Side-chain swaps in an antibody against a MarR family regulator

The target was a MarR family transcriptional regulator, or possibly one domain of it. Its site consisted of two helical stretches and their adjoining loops, with hydrophobic side chains lying among charged and polar ones.

Target sequence: MRSPTDARLAVLRELARDHVGDITTRMVQQLYVSKFGPGDWHDKARQDLAQLTGEGLLICDDTDPGRRVHRFNHAKGGHVHG

Starting antibody Fv: VH: QVQLQESGPGLVKPSETLSLTCTVSGFSMDTNDWHWVRQAPGKGLEWLGVISAFGATVYNTPFTSRLTISVDTSKNQFSLKLSSVTAADTAVYYCARSFLSYLQHWGQGTLVTVSS VL: EIVLTQSPDFQSVTPKEKVTITCRASQSSNIFLHWYQQKPDQSPKLLIKHASVLVSGIPSRFSGSGSGTDFTLTINSLEAEDAATYYCQQLNLQRVTFGQGTKLEIK

In silico complex, binder last:
Amino acid sequence: MRSPTDARLAVLRELARDHVGDITTRMVQQLYVSKFGPGDWHDKARQDLAQLTGEGLLICDDTDPGRRVHRFNHAKGGHVHG
Amino acid sequence: QVQLQESGPGLVKPSETLSLTCTVSGFSMDTNDWHWVRQAPGKGLEWLGVISAFGATVYNTPFTSRLTISVDTSKNQFSLKLSSVTAADTAVYYCARSFLSYLQHWGQGTLVTVSS
Amino acid sequence: EIVLTQSPDFQSVTPKEKVTITCRASQSSNIFLHWYQQKPDQSPKLLIKHASVLVSGIPSRFSGSGSGTDFTLTINSLEAEDAATYYCQQLNLQRVTFGQGTKLEIK
């Protein structure tokens, strides 16, 4: 019985760990609709992706204006790798 | 390790209510979705419904008038009641867990026979 | 209403051969299409999640592909223990749909 926001973030963290490749707002919207039912998920998906990016779990790639993608942050293992 | 175990009567008379309980161990119930799925002898998998961690239920359309799924988080259990059963409800009943969109953990299944 | 249609319904197969099973969804699921194996008198077991991600502990002879509406499960060199019924599954609007199943038997 946690907040709706905590539930969405838990789901998004698991998707990030499970999925290989880009994660888009549209993909997250589709997952939220599938799991939580109909709703206006666009802004919530963007907010949740931004939060995980701010926490360092995701990297945001917005070099293409109007087309933002995210992916799992390999920074701990992706920089200088011993 | 997550484990699910179905329990309940294996024989139910026509017109009565089929009642099953799934006991969950190894996980707290409060972020997962909990499903009931059945399989008539020799047939495919038929999804019955789900109860979310927040108590919301969704039932497969043919069962909306007869099916109740409930959860007791203090006992780590969720339950199925299917009213007004007929021989067509004879099946193996599975409970299952999902977090994203796939059913990751399944119980062993319990056969329920509807017979006079 | 979402329908998942599997093909074939049944196939008798020879060990060491390649087997391909398809699943067609009436509405797009992006990559959220999953595959299960069910052996006689056993519970279904998740094989592949998200169309192509092999579940830990599943032999590498199993693979999946596809996105959108057309999905494929492949068994690259069939073993006798792979005789089972295979199901695809999608989640949409909190509702789970299974395909009708594909039964594989050993010749």

All structures and binding outcomes here were computer predictions, with nothing measured. Antibody residues are labelled heavy or light, and unlabelled residues belong to the target. Numbering runs sequentially along each chain and follows no antibody scheme. Each variant was made from, and compared with, the best design so far, called the parent.

The first swap was heavy Ser101Thr in CDR-H3, where serine had no steady contact with the target. The variant was predicted to bind more strongly and became the parent. Threonine rested against Lys35, so its extra methyl group may have supplied packing that serine could not.

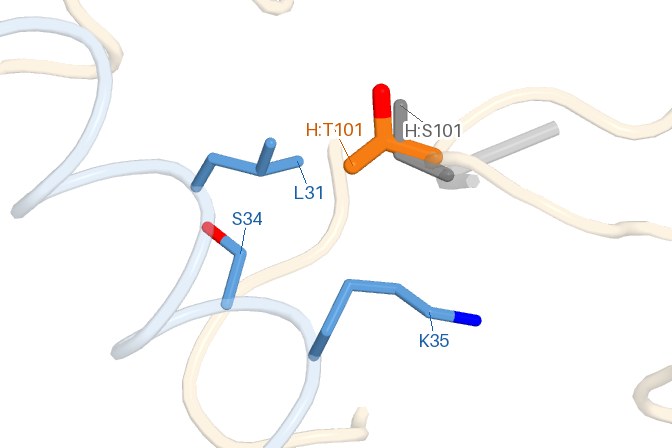
Heavy Ser101Thr with Leu31, Ser34 and Lys35, showing the old side chain in gray, the new one in orange and target residues in blue. Dashes in these pictures mark polar contacts in a single prediction; the text follows the consensus of the predictions, so the two can differ.

Heavy Phe54Arg replaced a CDR-H2 ring that lay against Met1. The swap made little difference to predicted binding and was not kept. Arginine still met Met1 and added a hydrogen bond to the Arg2 backbone. Losses elsewhere, including the contact between heavy Thr101 and Lys35, may have offset that gain.

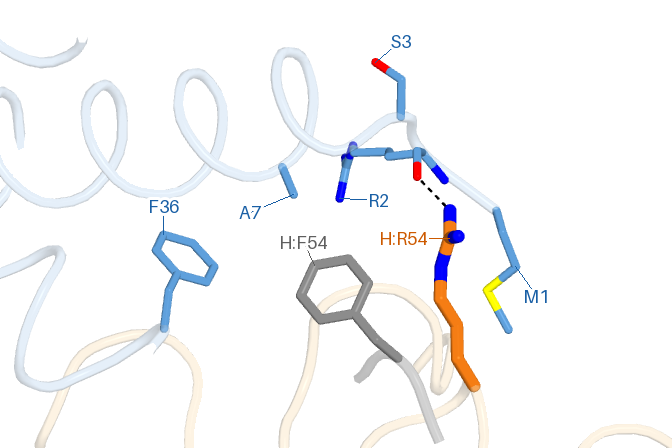
Heavy Phe54Arg with Met1, Arg2, Ser3, Ala7 and Phe36.

Light Phe32His changed a CDR-L1 residue nestled against Leu15, Met27, Gln30 and Leu31. Modeling suggested that the antibody lost affinity, so the parent stayed. Histidine found no steady contact, and the antibody sat differently on the target. The smaller, more polar ring probably suited this mostly hydrophobic patch poorly.

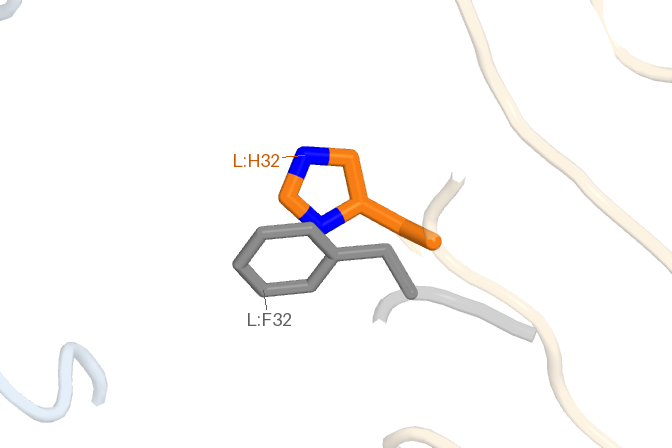
Light Phe32His, with the parent laid onto the new pose and no target residue near enough to draw.

The next variant combined light Phe32Lys, Leu91Gln and Leu93Asp. Besides the ring on that patch, it replaced two CDR-L3 leucines: light Leu91 touched Ser34 and Lys35, with a backbone hydrogen bond to Ser34, while light Leu93 covered Val33, Gly37 and Pro38. It was predicted to bind far less strongly and was dropped. In a different pose, light Lys32 only grazed His19, and the other two held no steady contact. Trading hydrophobic groups for polar ones likely undermined the packing, though no single swap could be blamed.

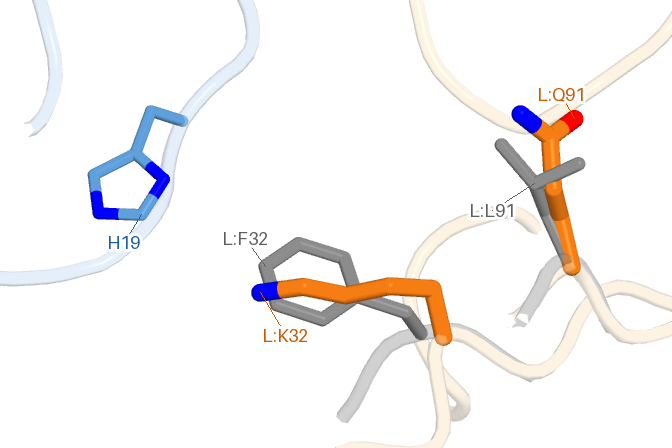
Light Phe32Lys and Leu91Gln with His19, the parent laid onto the new pose.

Heavy Leu100Phe came together with light Phe32Glu and Leu91Tyr. Heavy Leu100 had touched Val11, Glu14 and Asp18 and bonded through its backbone to Lys35, and the light residues had the contacts just described. Together the swaps left predicted binding about the same, and the parent stayed. The pose shifted, with light Glu32 making no steady contact and light Tyr91 brushing Gln30 and Ser34. Heavy Phe100 now lay against Gln30 and Leu31, so a ring from the heavy chain may have partly replaced the one lost from the light.

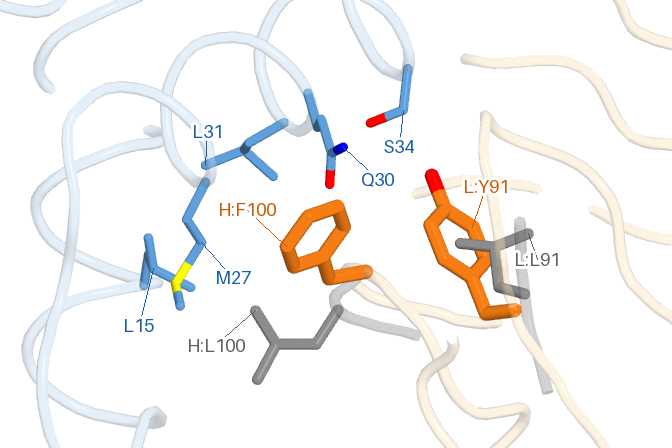
Heavy Leu100Phe and light Leu91Tyr with Leu15, Met27, Gln30, Leu31 and Ser34, the parent laid onto the new pose.

Light Phe32Leu exchanged the ring on the Leu15 and Met27 patch for a branched hydrophobic side chain. Modeling suggested a large loss of affinity, and the swap was discarded. Leucine held no steady contact, the pose shifted, and heavy Leu100 came away from Val11 and Glu14. Hydrophobicity alone was apparently insufficient without the ring's reach and flat shape.

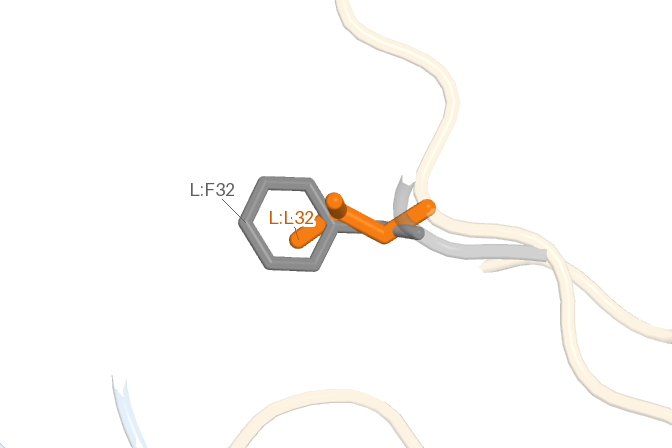
Light Phe32Leu, with the parent laid onto the new pose and no target residue near enough to draw.

Light Phe32Tyr added a hydroxyl to the same ring. This variant was predicted to bind less strongly than the parent and was set aside. The antibody adopted another pose, with tyrosine against His19. The hydroxyl may have been hard to accommodate in the original patch.

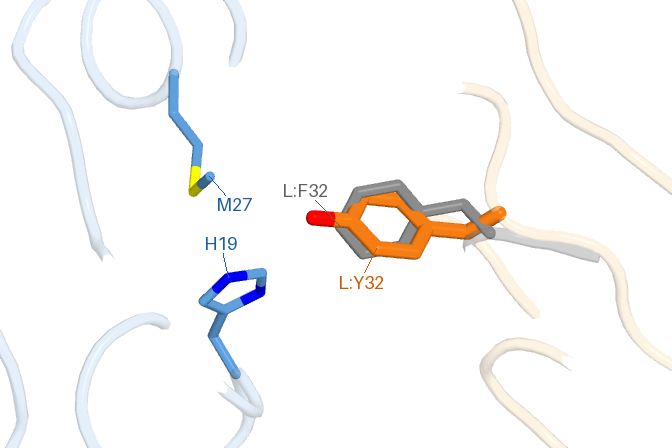
Light Phe32Tyr with His19 and Met27, the parent laid onto the new pose.

Heavy Asp33Glu lengthened the CDR-H1 acid that formed a salt bridge with Lys35. The swap improved predicted binding and was carried forward. The bridge persisted, while heavy Leu100 reached Leu15, light His50 hydrogen-bonded to His19, and light Asn92 did so to Gln30. Some contacts lapsed, including that of heavy Thr101 with Lys35. The longer acid perhaps let the surrounding loops settle more favorably.

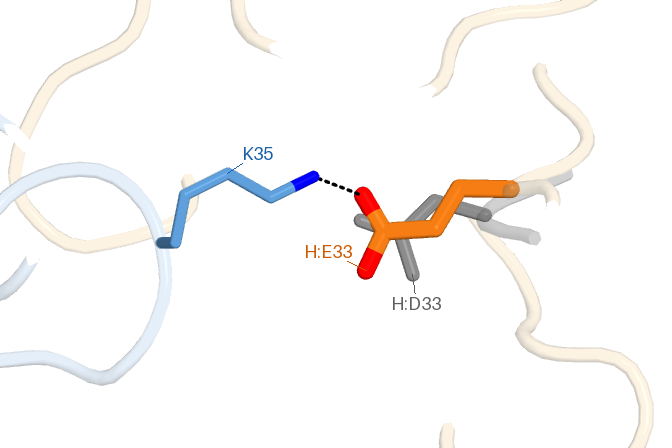
Heavy Asp33Glu with Lys35.

Heavy Phe99Leu and Thr101Trp were then combined with light Leu93Phe. Heavy Phe99 had rested on Ala10 and Glu14, its backbone bonded to Lys35. Heavy Thr101 had skimmed Leu31 and Ser34, and light Leu93 had met Val33 and Pro38. Modeling suggested that affinity fell sharply, and the parent stayed. The antibody could not be placed reliably, so no contacts could explain the result.

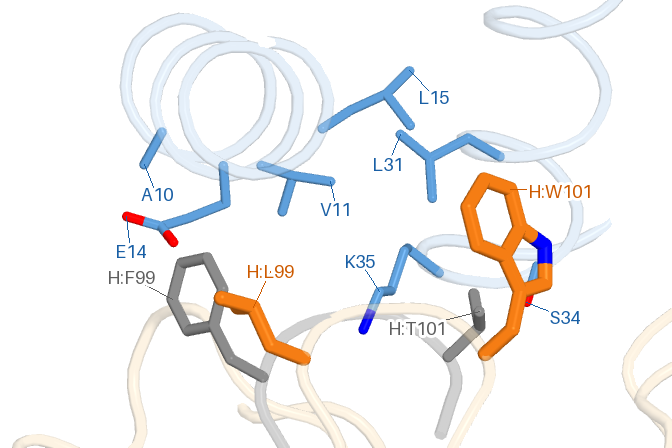
Heavy Phe99Leu and Thr101Trp with Ala10, Val11, Glu14, Leu15, Leu31, Ser34 and Lys35.

Light Gln94Gly removed a CDR-L3 side chain that lay along Lys35, Phe36 and Gly37 and hydrogen-bonded to the Lys35 backbone. The variant was predicted to bind less strongly and was not kept. Only the existing bond between its backbone and that of Ser34 survived. The missing side-chain contacts, and perhaps a more flexible loop, were the likely cost.

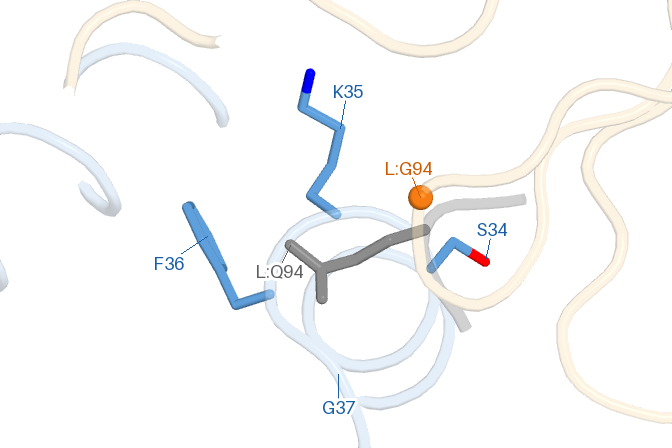
Light Gln94Gly with Ser34, Lys35, Phe36 and Gly37.

Light Asn30Tyr enlarged a CDR-L1 residue that touched Met27 and Gln30. The swap worsened predicted binding and was dropped. Tyrosine kept both contacts and reached Arg26, but light Gln94 lost its packing and hydrogen bond with Lys35. Extra contact in one loop may therefore have come at the expense of another.

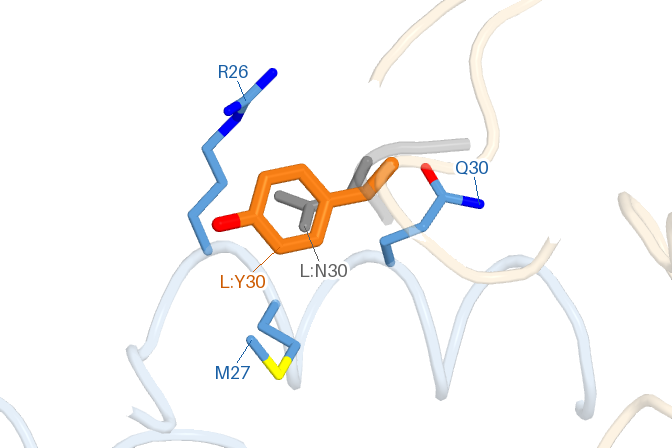
Light Asn30Tyr with Arg26, Met27 and Gln30.

Another variant joined heavy Glu33Asp, restoring the original partner of Lys35, with heavy Ser52Tyr and light Ser29Val. Heavy Ser52 in CDR-H2 had no steady contact, and light Ser29 in CDR-L1 only grazed Gln30. Modeling suggested a gain in affinity, and this became the parent. The salt bridge remained, heavy Tyr52 brushed Lys35, and light Val29 still only grazed Gln30. Elsewhere, heavy Phe54 met Phe36, light Ile31 met Val20, and light His50 met Leu15. The benefit may have been indirect and could not be assigned to one swap.

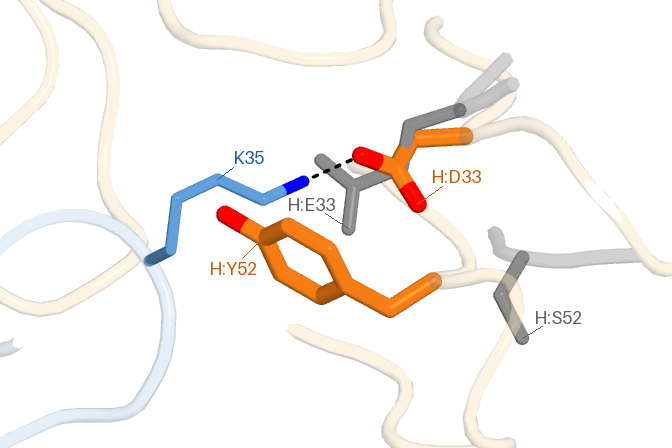
Heavy Glu33Asp and Ser52Tyr with Lys35.

Heavy Tyr102Arg was tried with light Leu91Ile and Asn92Leu. Heavy Tyr102 had hydrogen-bonded to Asp18, light Leu91 had rested against Ser34, and light Asn92 had hydrogen-bonded to Gln30 and Ser34. The variant was predicted to bind far less strongly and was discarded. Arginine formed a salt bridge with Asp18, but light Ile91 retained only the backbone bond to Ser34, and light Leu92 made just glancing contacts. The new charge pair apparently could not make up for the losses around Ser34, although the swaps were not separated.

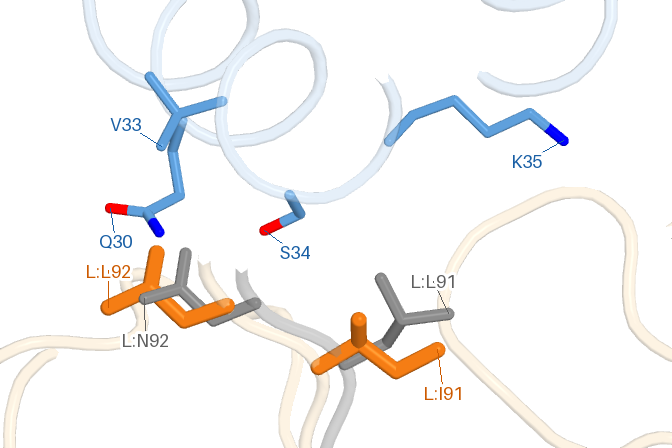
Light Asn92Leu and Leu91Ile with Gln30, Val33, Ser34 and Lys35.

Light Phe32Tyr was repeated on the newer parent, whose ring still lay against Leu15, Met27, Gln30 and Leu31. It again weakened predicted binding and was not kept. This time tyrosine stayed on Gln30 and Leu31 and hydrogen-bonded to the Met27 backbone. That bond probably did not repay the lost packing against Leu15 and Met27.

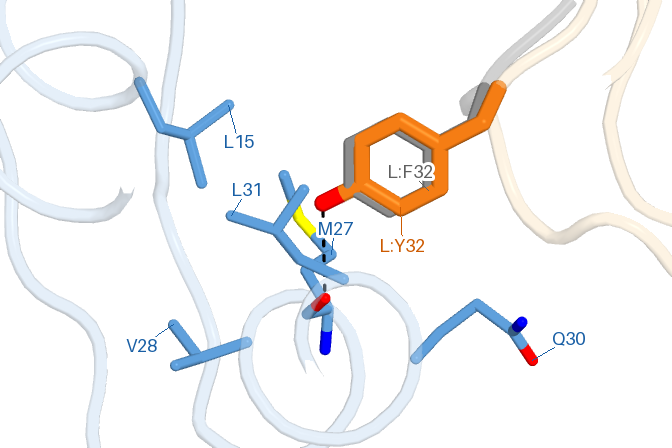
Light Phe32Tyr with Leu15, Met27, Val28, Gln30 and Leu31.

Heavy Tyr52Glu was combined with light Asn30Gly and Gln94Gly. The old residues had, respectively, brushed Lys35, touched Met27 and Gln30, and held the stretch from Ser34 to Gly37. Modeling suggested a large loss of affinity, so the parent stayed. Heavy Glu52 found no steady contact, and the glycines made only backbone hydrogen bonds, to Gln30 and Ser34. Lost side-chain packing likely contributed, consistent with the earlier result for light Gln94Gly alone.

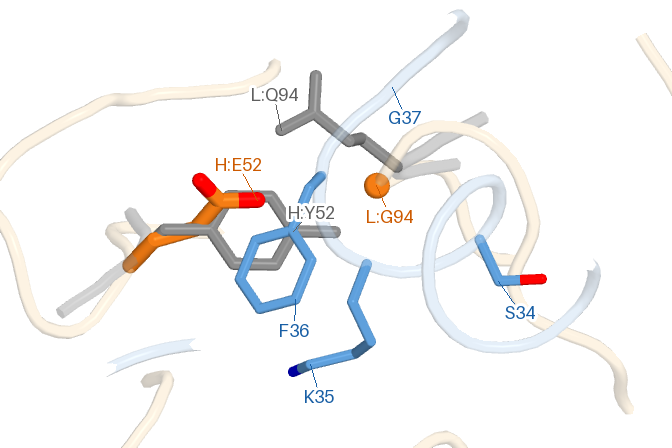
Light Gln94Gly and heavy Tyr52Glu with Ser34, Lys35, Phe36 and Gly37.

The best design overall differed from the start by heavy Ser52Tyr, heavy Ser101Thr and light Ser29Val. It was predicted to bind far better than the start, with a confidently modeled interface.

Its sequence: VH: QVQLQESGPGLVKPSETLSLTCTVSGFSMDTNDWHWVRQAPGKGLEWLGVIYAFGATVYNTPFTSRLTISVDTSKNQFSLKLSSVTAADTAVYYCARSFLTYLQHWGQGTLVTVSS VL: EIVLTQSPDFQSVTPKEKVTITCRASQSVNIFLHWYQQKPDQSPKLLIKHASVLVSGIPSRFSGSGSGTDFTLTINSLEAEDAATYYCQQLNLQRVTFGQGTKLEIK

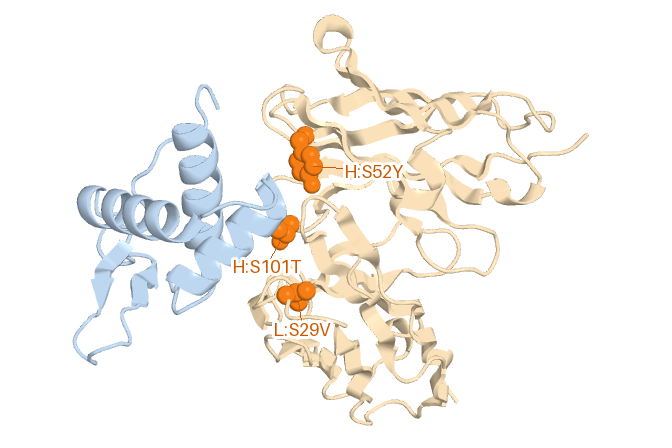
The whole final complex, with the target in pale blue, the antibody in pale orange and side chains that differ from the start as orange spheres.

For this target, the predictions favored phenylalanine at light 32, against Leu15, Met27, Gln30 and Leu31. Every single swap there fared worse, and the only replacement that held level came in a combination that brought another ring to the patch. The favored designs also paired Lys35 with an acid at heavy 33, either aspartate or glutamate. Hydrophobic heavy Phe99 and Leu100 covered the helix from Ala10 to Leu15, while heavy Tyr102 and light Lys49 and His50 gave Asp18 polar partners.

Along Gln30 to Pro38, the predictions favored leucines at light 91 and 93, with hydrogen-bonding amides at light 92 and 94, though only light 94 was tested alone. They disfavored glycine at light 94, bulky tyrosine at light 30, and making several hydrophobic light-chain contacts polar at once. An added hydrogen bond or salt bridge brought no predicted gain when it came at the cost of this central packing.